# A nanobody meets a LuxR-type protein

One glutamate stood out on the surface we are about to explore. It was the only acidic residue in a site otherwise lined with hydrophobic and largely uncharged polar residues, and it belonged to our target, an HTH luxR-type domain-containing protein from Hahella.

Here is the target: MVTKGNDLPTVYRSAPAEDDLLPSLARLSGVPISIREAQTIGLWLCGLSAKESSQVLGLSPRTVETYRENIKNKFSITNKIKFFDLLIRNKLHIPLVLMGGSYITEYQSNHQDQPLQATG

And here is the starting binder, a nanobody: QVQLVESGGGLVQAGGSLRLSCAASGSISSIVLMGWYRQAPGKERELVAAITGGGIIAYADSVKGRFTISRDNAKNTVYLQMNSLKPEDTAVYYCNFLVRESEGGRSGIYSYWGKGTPVTVSS

In silico complex, binder last:
Amino acid sequence: MVTKGNDLPTVYRSAPAEDDLLPSLARLSGVPISIREAQTIGLWLCGLSAKESSQVLGLSPRTVETYRENIKNKFSITNKIKFFDLLIRNKLHIPLVLMGGSYITEYQSNHQDQPLQATG
Amino acid sequence: QVQLVESGGGLVQAGGSLRLSCAASGSISSIVLMGWYRQAPGKERELVAAITGGGIIAYADSVKGRFTISRDNAKNTVYLQMNSLKPEDTAVYYCNFLVRESEGGRSGIYSYWGKGTPVTVSS
Repeated sequence: MVTKGNDLPTVYRSAPAEDDLLPSLARLSGVPISIREAQTIGLWLCGLSAKESSQVLGLSPRTVETYRENIKNKFSITNKIKFFDLLIRNKLHIPLVLMGGSYITEYQSNHQDQPLQATG
Repeated sequence: QVQLVESGGGLVQAGGSLRLSCAASGSISSIVLMGWYRQAPGKERELVAAITGGGIIAYADSVKGRFTISRDNAKNTVYLQMNSLKPEDTAVYYCNFLVRESEGGRSGIYSYWGKGTPVTVSS
């Protein structure tokens, strides 16, 4: 059988963690974190490249790279591994990964003819 | 082409345990995310647990401490160990793989779903 992706059950999942997530991220960073920045973090935790994330978010890859740098600066952390560890220790990785996975899934269901391009 | 085969669902009494498995067939270059979703009748599908290709694990609050996601990379298989089951865990459980594929000069990230495995928890 040759199938790429298949029909998905209907999903009406909003991103409810975003209401609690943004204030929690802001408390941790000490500055406001935008929804676009939170989405960027979630996709980053899921392992997407800047190019892949840009397709899901409707941004340029350069904009995503800028978001990633600005996010690290907001948390005063220059190392990705330490940043992810900070999120994990504070249990913020849970809603971020769930949000990121849901956004990727929704993107694929809406763009079945144009899959995300991997790096390379 | 990737196909997902789920197993392990069934009827169990409250407090019991089930172990779901989801095996991917076909060639997979790398895995971005493997997850378990569930959908109860008349309700929206929700993400229950996820594990990224880099090993980051996340659980929905409703299952944390009771469910454990794990993987066997050699078999491209993801598991969901469900302990201390409650009637509200009753749903059809679906696995989802987000995979990177490079085939025929095309590359991309593709989403694959299993057909679902019903889980019923009686009180």

All the structures and binding effects were computed, and they would need experiments to confirm them. Each mutant was made from the best design so far, which I'll call the working design, and compared with it. Numbering runs sequentially along each chain, with no antibody scheme.

## Around the three binding loops

Let's begin in CDR1 with L33Q. The starting design could not be placed on the target with confidence, so I can't tell you what the leucine touched. In the prediction, this mutant's engagement with the target likely faded. The glutamine version had no reliable placement either. Giving up a hydrophobic side chain may have been the cost, but there were no contacts to check that against.

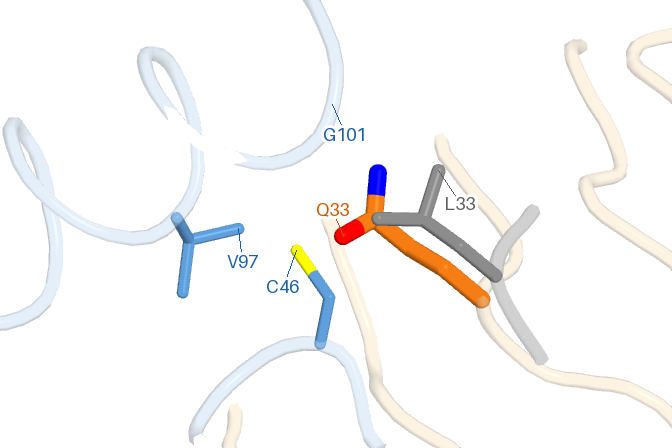
Binder mutation L33Q, with the old side chain in gray, the new one in orange, and target residues C46, V97 and G101 in blue. The close-ups each come from a single predicted structure, whose polar contacts are dashed; the description keeps to bonds found in a majority of the models.

In CDR2, T52S removed a methyl group from a threonine whose partners were equally unknown. As long as T52S was included, the binder was expected to underperform the working design. Its pose remained uncertain, which left the result without a structural explanation.

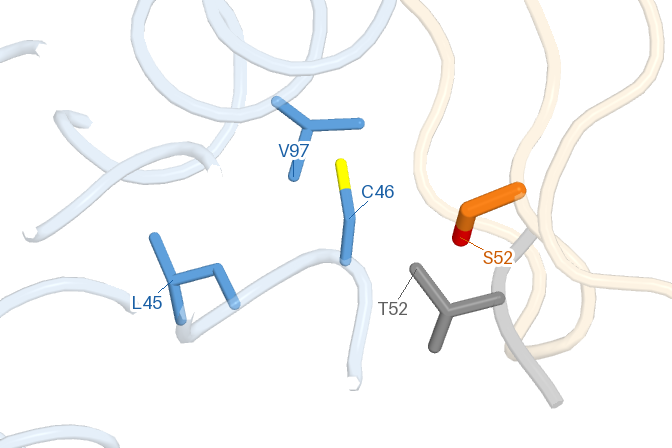
Binder mutation T52S, with target residues L45, C46 and V97.

Over in CDR3, I109Y put an aromatic ring in place of an isoleucine, again with no dependable contacts to start from. Applied to the working design, I109Y disfavored predicted binding. No trustworthy pose emerged, so I can only suggest that tyrosine was too bulky or too polar here.

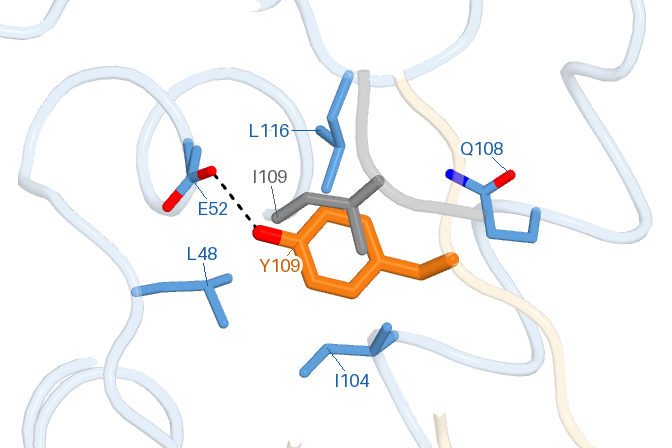
Binder mutation I109Y, with target residues L48, E52, I104, Q108 and L116.

Back in CDR2, still on the unplaced starting design, A50L extended a lone methyl group into a branched hydrocarbon chain. According to the model, A50L probably improved binding. The complex now had a credible pose, with the new leucine resting against target V97 and L98. Presumably it reached a hydrophobic patch on that helix that alanine was too short to cover. A50L became part of the working design.

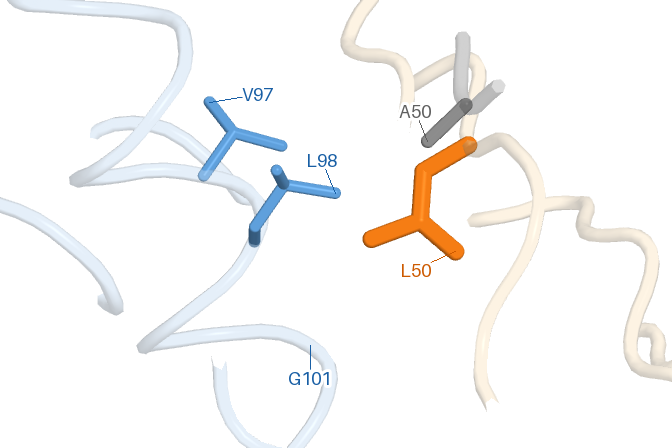
Binder mutation A50L, with target residues V97, L98 and G101.

## CDR3 and the target helix at I104 and Q108

Binder S111 sat against target Q108, and S111Y replaced that small side chain with a large ring. With S111Y engineered in, the target was predicted to find the binder a far looser partner. The mutant could no longer be placed reliably. My reading is that the serine lay too close to the helix to leave room for tyrosine.

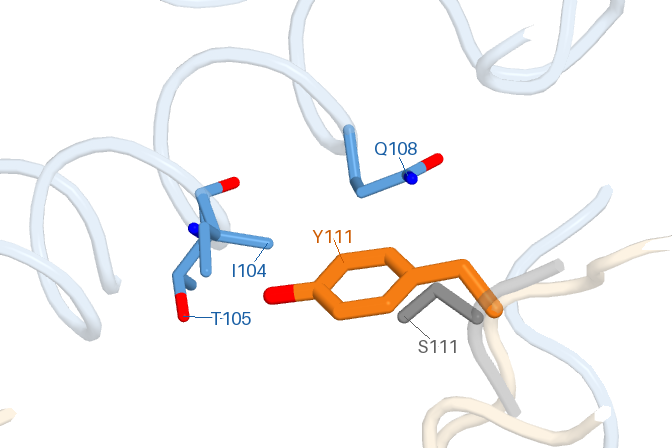
Binder mutation S111Y, laid onto the earlier design's pose, with target residues I104, T105 and Q108.

What about a more compact replacement? S111D put an aspartate where the serine had met target Q108. This mutant's modelled engagement likely weakened, though the drop was less severe than with tyrosine. Again the pose became uncertain. Aspartate is still larger than serine, and its charge may have been costly to shield from water. The serine stayed.

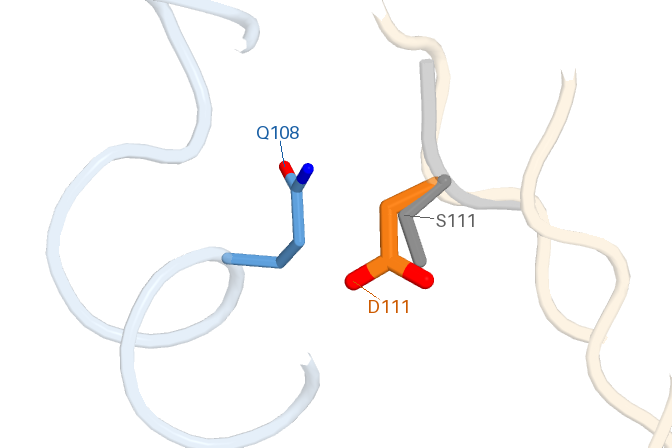
Binder mutation S111D, overlaid on the earlier design's pose, with target Q108.

Both chains had a leucine numbered 98, and L98N changed the binder's, a CDR3 residue that leaned on target I104. As long as it carried L98N, the binder was predicted to outbind the working design by a wide margin. The asparagine only grazed target I104 and Q108, while binder V32 in CDR1 gained a contact with target G47. Such light contacts hardly explain so large an effect. Perhaps asparagine let CDR3 settle differently and the whole binder seat better. L98N was carried forward alongside A50L.

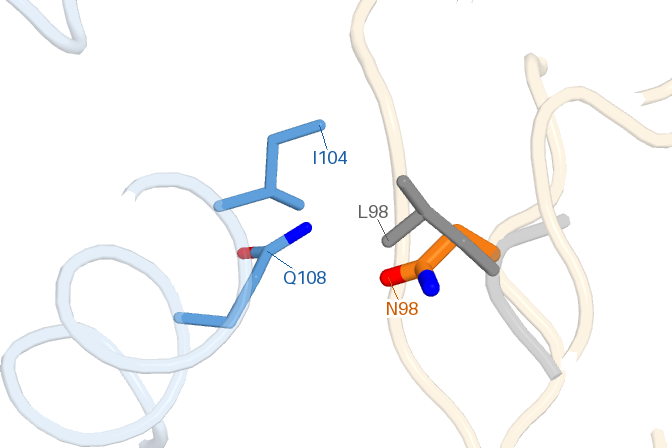
Binder mutation L98N, with target residues I104 and Q108.

## CDR3 and the target's loops

Binder Y110 lay against target P115, a familiar pairing of aromatic ring and proline. Y110R swapped the ring for a flexible, positively charged chain. Applied to the working design, it was roughly binding-neutral in the prediction. The arginine just brushed target Q108, the pose shifted, and binder I109 lost its contact with target L48. Apparently the proline contact was dispensable, or the shifted pose made up for it. The mutation was not kept.

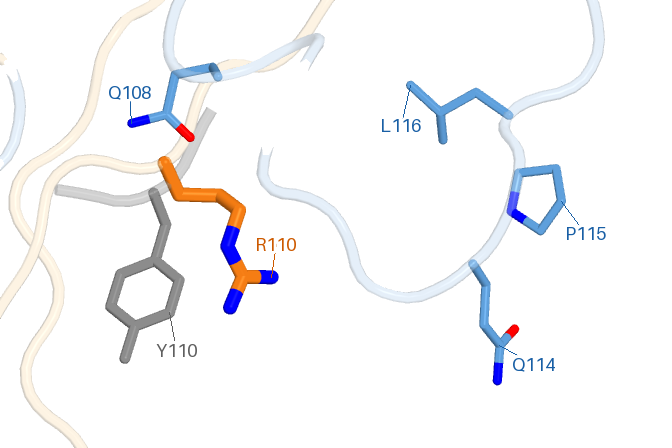
Binder mutation Y110R, with target residues Q108, Q114, P115 and L116.

That brings us to our glutamate, target E52. Binder R100 formed a salt bridge with it and a hydrogen bond to the backbone of target G47, and R100K exchanged one positive side chain for another. By the computed estimate, R100K probably impaired binding severely. The lysine mutant had no dependable pose. Charge alone was seemingly insufficient: arginine's flat guanidinium group can donate hydrogen bonds to separate partners across a span that lysine's single amine cannot easily cover.

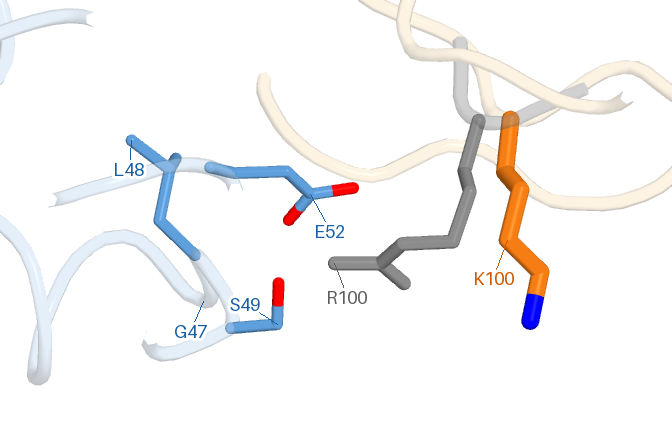
Binder mutation R100K, laid onto the earlier design's pose, with target residues G47, L48, S49 and E52.

Further along CDR3, E103D shortened a binder glutamate that had no lasting contact with the target. With this mutation built in, the target was expected to find the binder an essentially unchanged partner. The aspartate found no steady partner either. With the charge preserved and no contact at stake, there was presumably little to change, and E103 remained.

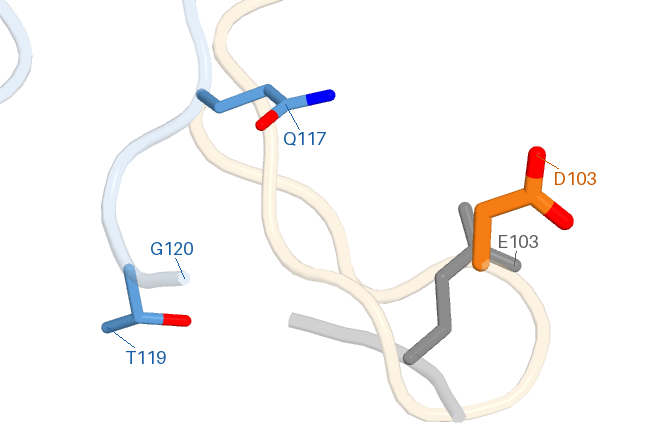
Binder mutation E103D, with target residues Q117, T119 and G120.

## The hydrophobic patch and the rim

Now return to binder L50, which covered target V97 and L98. L50T put a shorter side chain with a hydroxyl group there. The mutant's predicted engagement with the target likely fell away sharply. Threonine scarcely reached those two residues, and binder V32 lost its contact with target G47. Taken together with the original alanine, this suggested that the position needed hydrophobic reach, and that packing here helped to seat CDR1 as well.

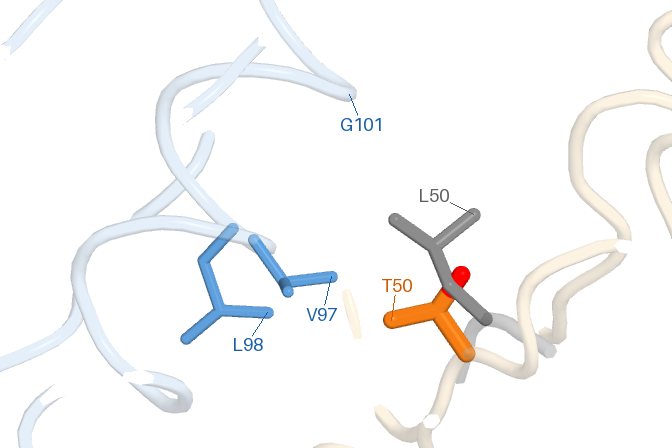
Binder mutation L50T, with target residues V97, L98 and G101.

At the rim, R106K changed a CDR3 arginine that only skimmed target Q117. As long as R106K was included, the binder was expected to track the working design closely. The lysine made no persistent contact, and it was not adopted. Notice that this was the same substitution as at position 100. The likely difference was that this arginine had no specific bonds to the target to lose.

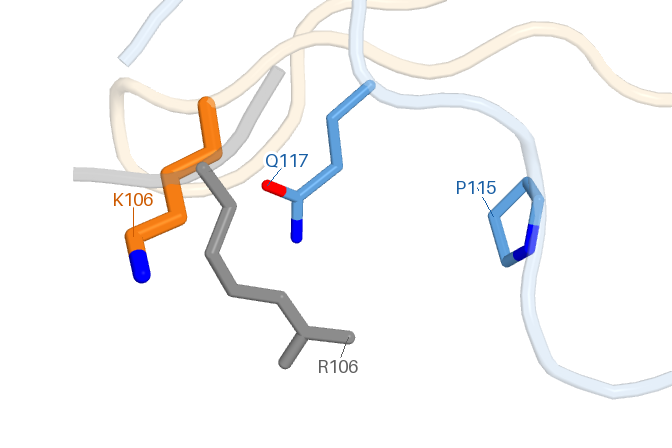
Binder mutation R106K, with target residues P115 and Q117.

In CDR2, binder A58 nestled among target I94, V97 and L98, and A58N added an amide to its methyl group. The model indicated that A58N probably did great harm to binding. The mutant could not be positioned with any confidence. A larger, polar side chain would plausibly crowd that spot, and three hydrocarbon side chains could offer it no hydrogen bonds in exchange for lost water. Alanine stayed.

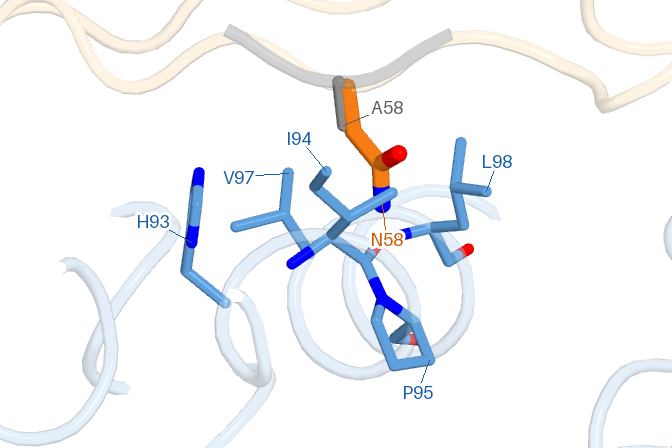
Binder mutation A58N, overlaid on the earlier design's pose, with target residues H93, I94, P95, V97 and L98.

## The two flanks of CDR3

R100S put a small, neutral serine in place of the binder arginine that linked target E52 and the G47 backbone. With R100S engineered in, the target was predicted to find a much looser partner. Serine did hydrogen-bond to E52, but the salt bridge and the backbone bond were gone, and the pose shifted. Binder V32 moved from target G47 to L48, binder E44 met target Y12, and binder I56 met target L45. Those new contacts apparently could not replace what arginine supplied. Since lysine had also fared badly, the likely requirement was charge and hydrogen-bonding geometry together.

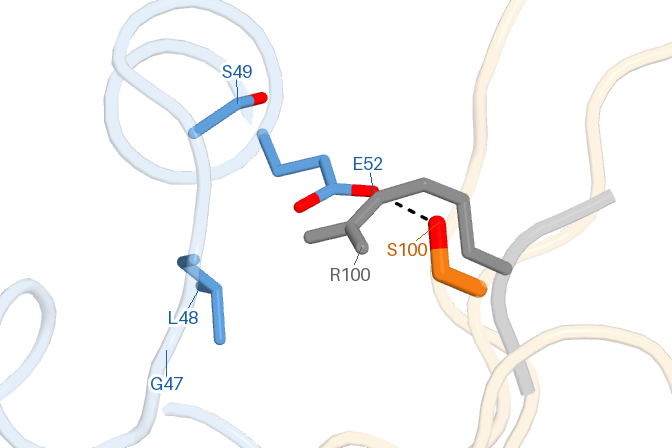
Binder mutation R100S, with target residues G47, L48, S49 and E52.

On the other flank, Y110F removed the hydroxyl from the binder tyrosine that rested on target P115. Applied to the working design, Y110F was computed to be about neutral for binding. Phenylalanine kept the proline contact, which suggested that the hydroxyl contributed little. The working design retained its tyrosine.

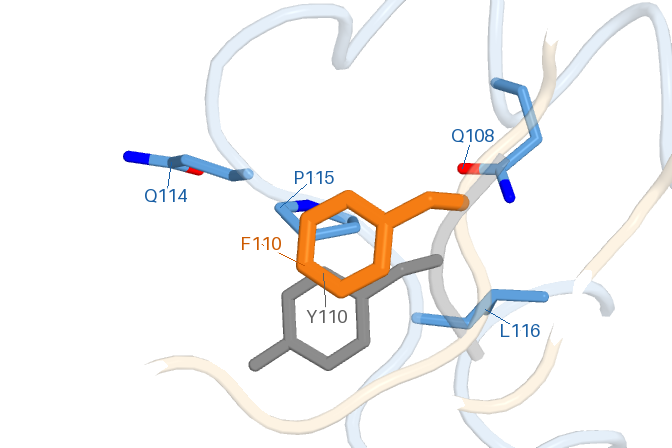
Binder mutation Y110F, with target residues Q108, Q114, P115 and L116.

Next door, S111R placed a long, positive side chain where the binder's serine touched target Q108. This mutant's engagement, as modelled, likely faded a great deal. Arginine still lay against Q108, but binder V32 lost target G47, as though the extra bulk had nudged the binder out of its seat. Aromatic, negative and positive replacements had all done worse than serine, making size the simplest shared explanation.

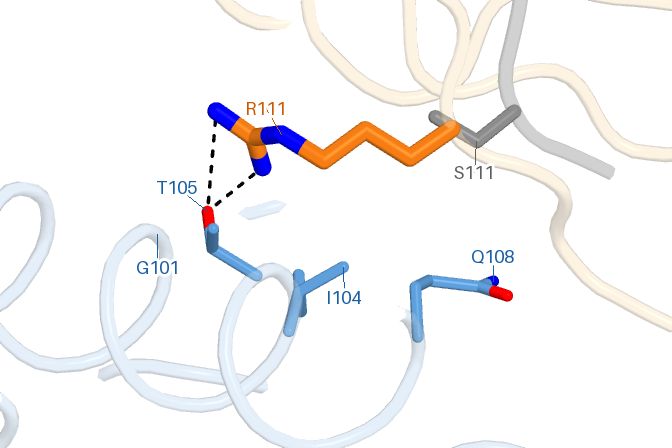
Binder mutation S111R, with target residues G101, I104, T105 and Q108.

## The edge of CDR2

Binder Y59 made only glancing contact with target I94 and L98. Y59S removed its ring while keeping a hydroxyl. In the prediction, Y59S probably improved binding. Serine made the same faint contacts, so they don't explain the gain. A smaller residue may have eased the fit of neighboring A58, though that is conjecture. Y59S joined the working design.

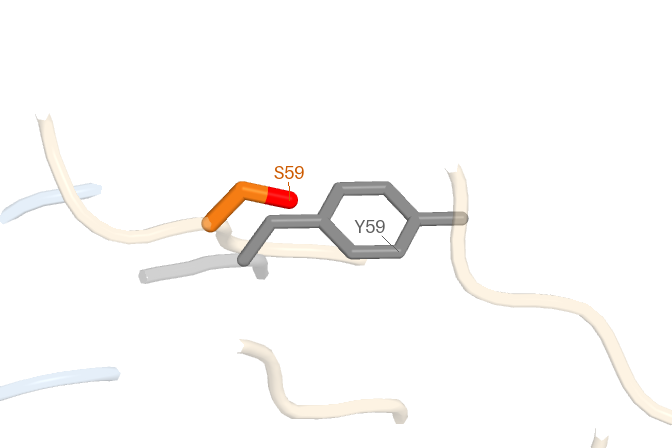
Binder mutation Y59S, with no target residue close enough to be drawn.

## The whole interface

The best design overall was A50L+Y59S+L98N, which was predicted to bind far better than the starting nanobody and had a confidently modelled interface.

Here is its sequence: QVQLVESGGGLVQAGGSLRLSCAASGSISSIVLMGWYRQAPGKERELVALITGGGIIASADSVKGRFTISRDNAKNTVYLQMNSLKPEDTAVYYCNFNVRESEGGRSGIYSYWGKGTPVTVSS

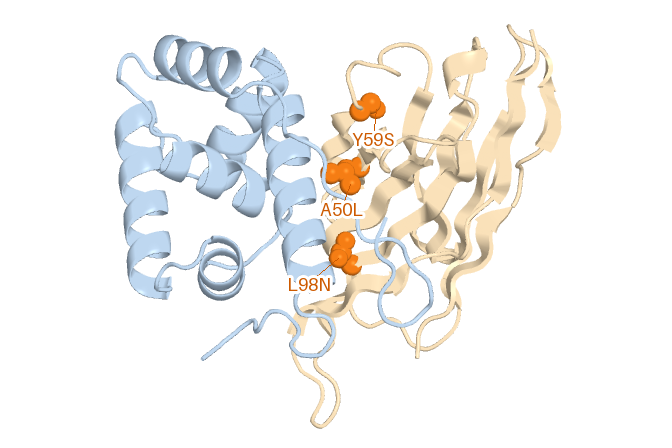
The whole final complex, with the target in pale blue, the binder in pale orange, and the side chains of A50L+Y59S+L98N as orange spheres.

Several unchanged residues helped form that interface. Binder V32 lay against target G47, binder L33 and T52 against target C46, and binder I56 against target I88 and H93. Binder I109 touched target L48, E52 and L116, while its backbone hydrogen-bonded to target Q108 and to the backbone of L116. The binder's framework took part too, although no mutant tested it: L47 met target L98, and Y37 and W113 met target T105, with Y37 adding a hydrogen bond.

So what did this target want from a binder? At its hydrophobic patch of I94, V97 and L98, the predictions favored nonpolar side chains sized to the gap, with leucine at binder position 50 and alanine at 58. For its glutamate and the nearby G47 backbone, they favored arginine at binder position 100. They also favored a small serine at 111 and, for less clear reasons, asparagine over leucine at 98 and serine over tyrosine at 59. Binder positions 103, 106 and 110 tolerated the changes tried. The case for keeping binder L33, T52 and I109 was more tentative, because they were varied before there was a reliable pose. Above all, the predictions argued against polar replacements at binder positions 50 and 58, added bulk at 111, and giving up the arginine at 100, even for lysine.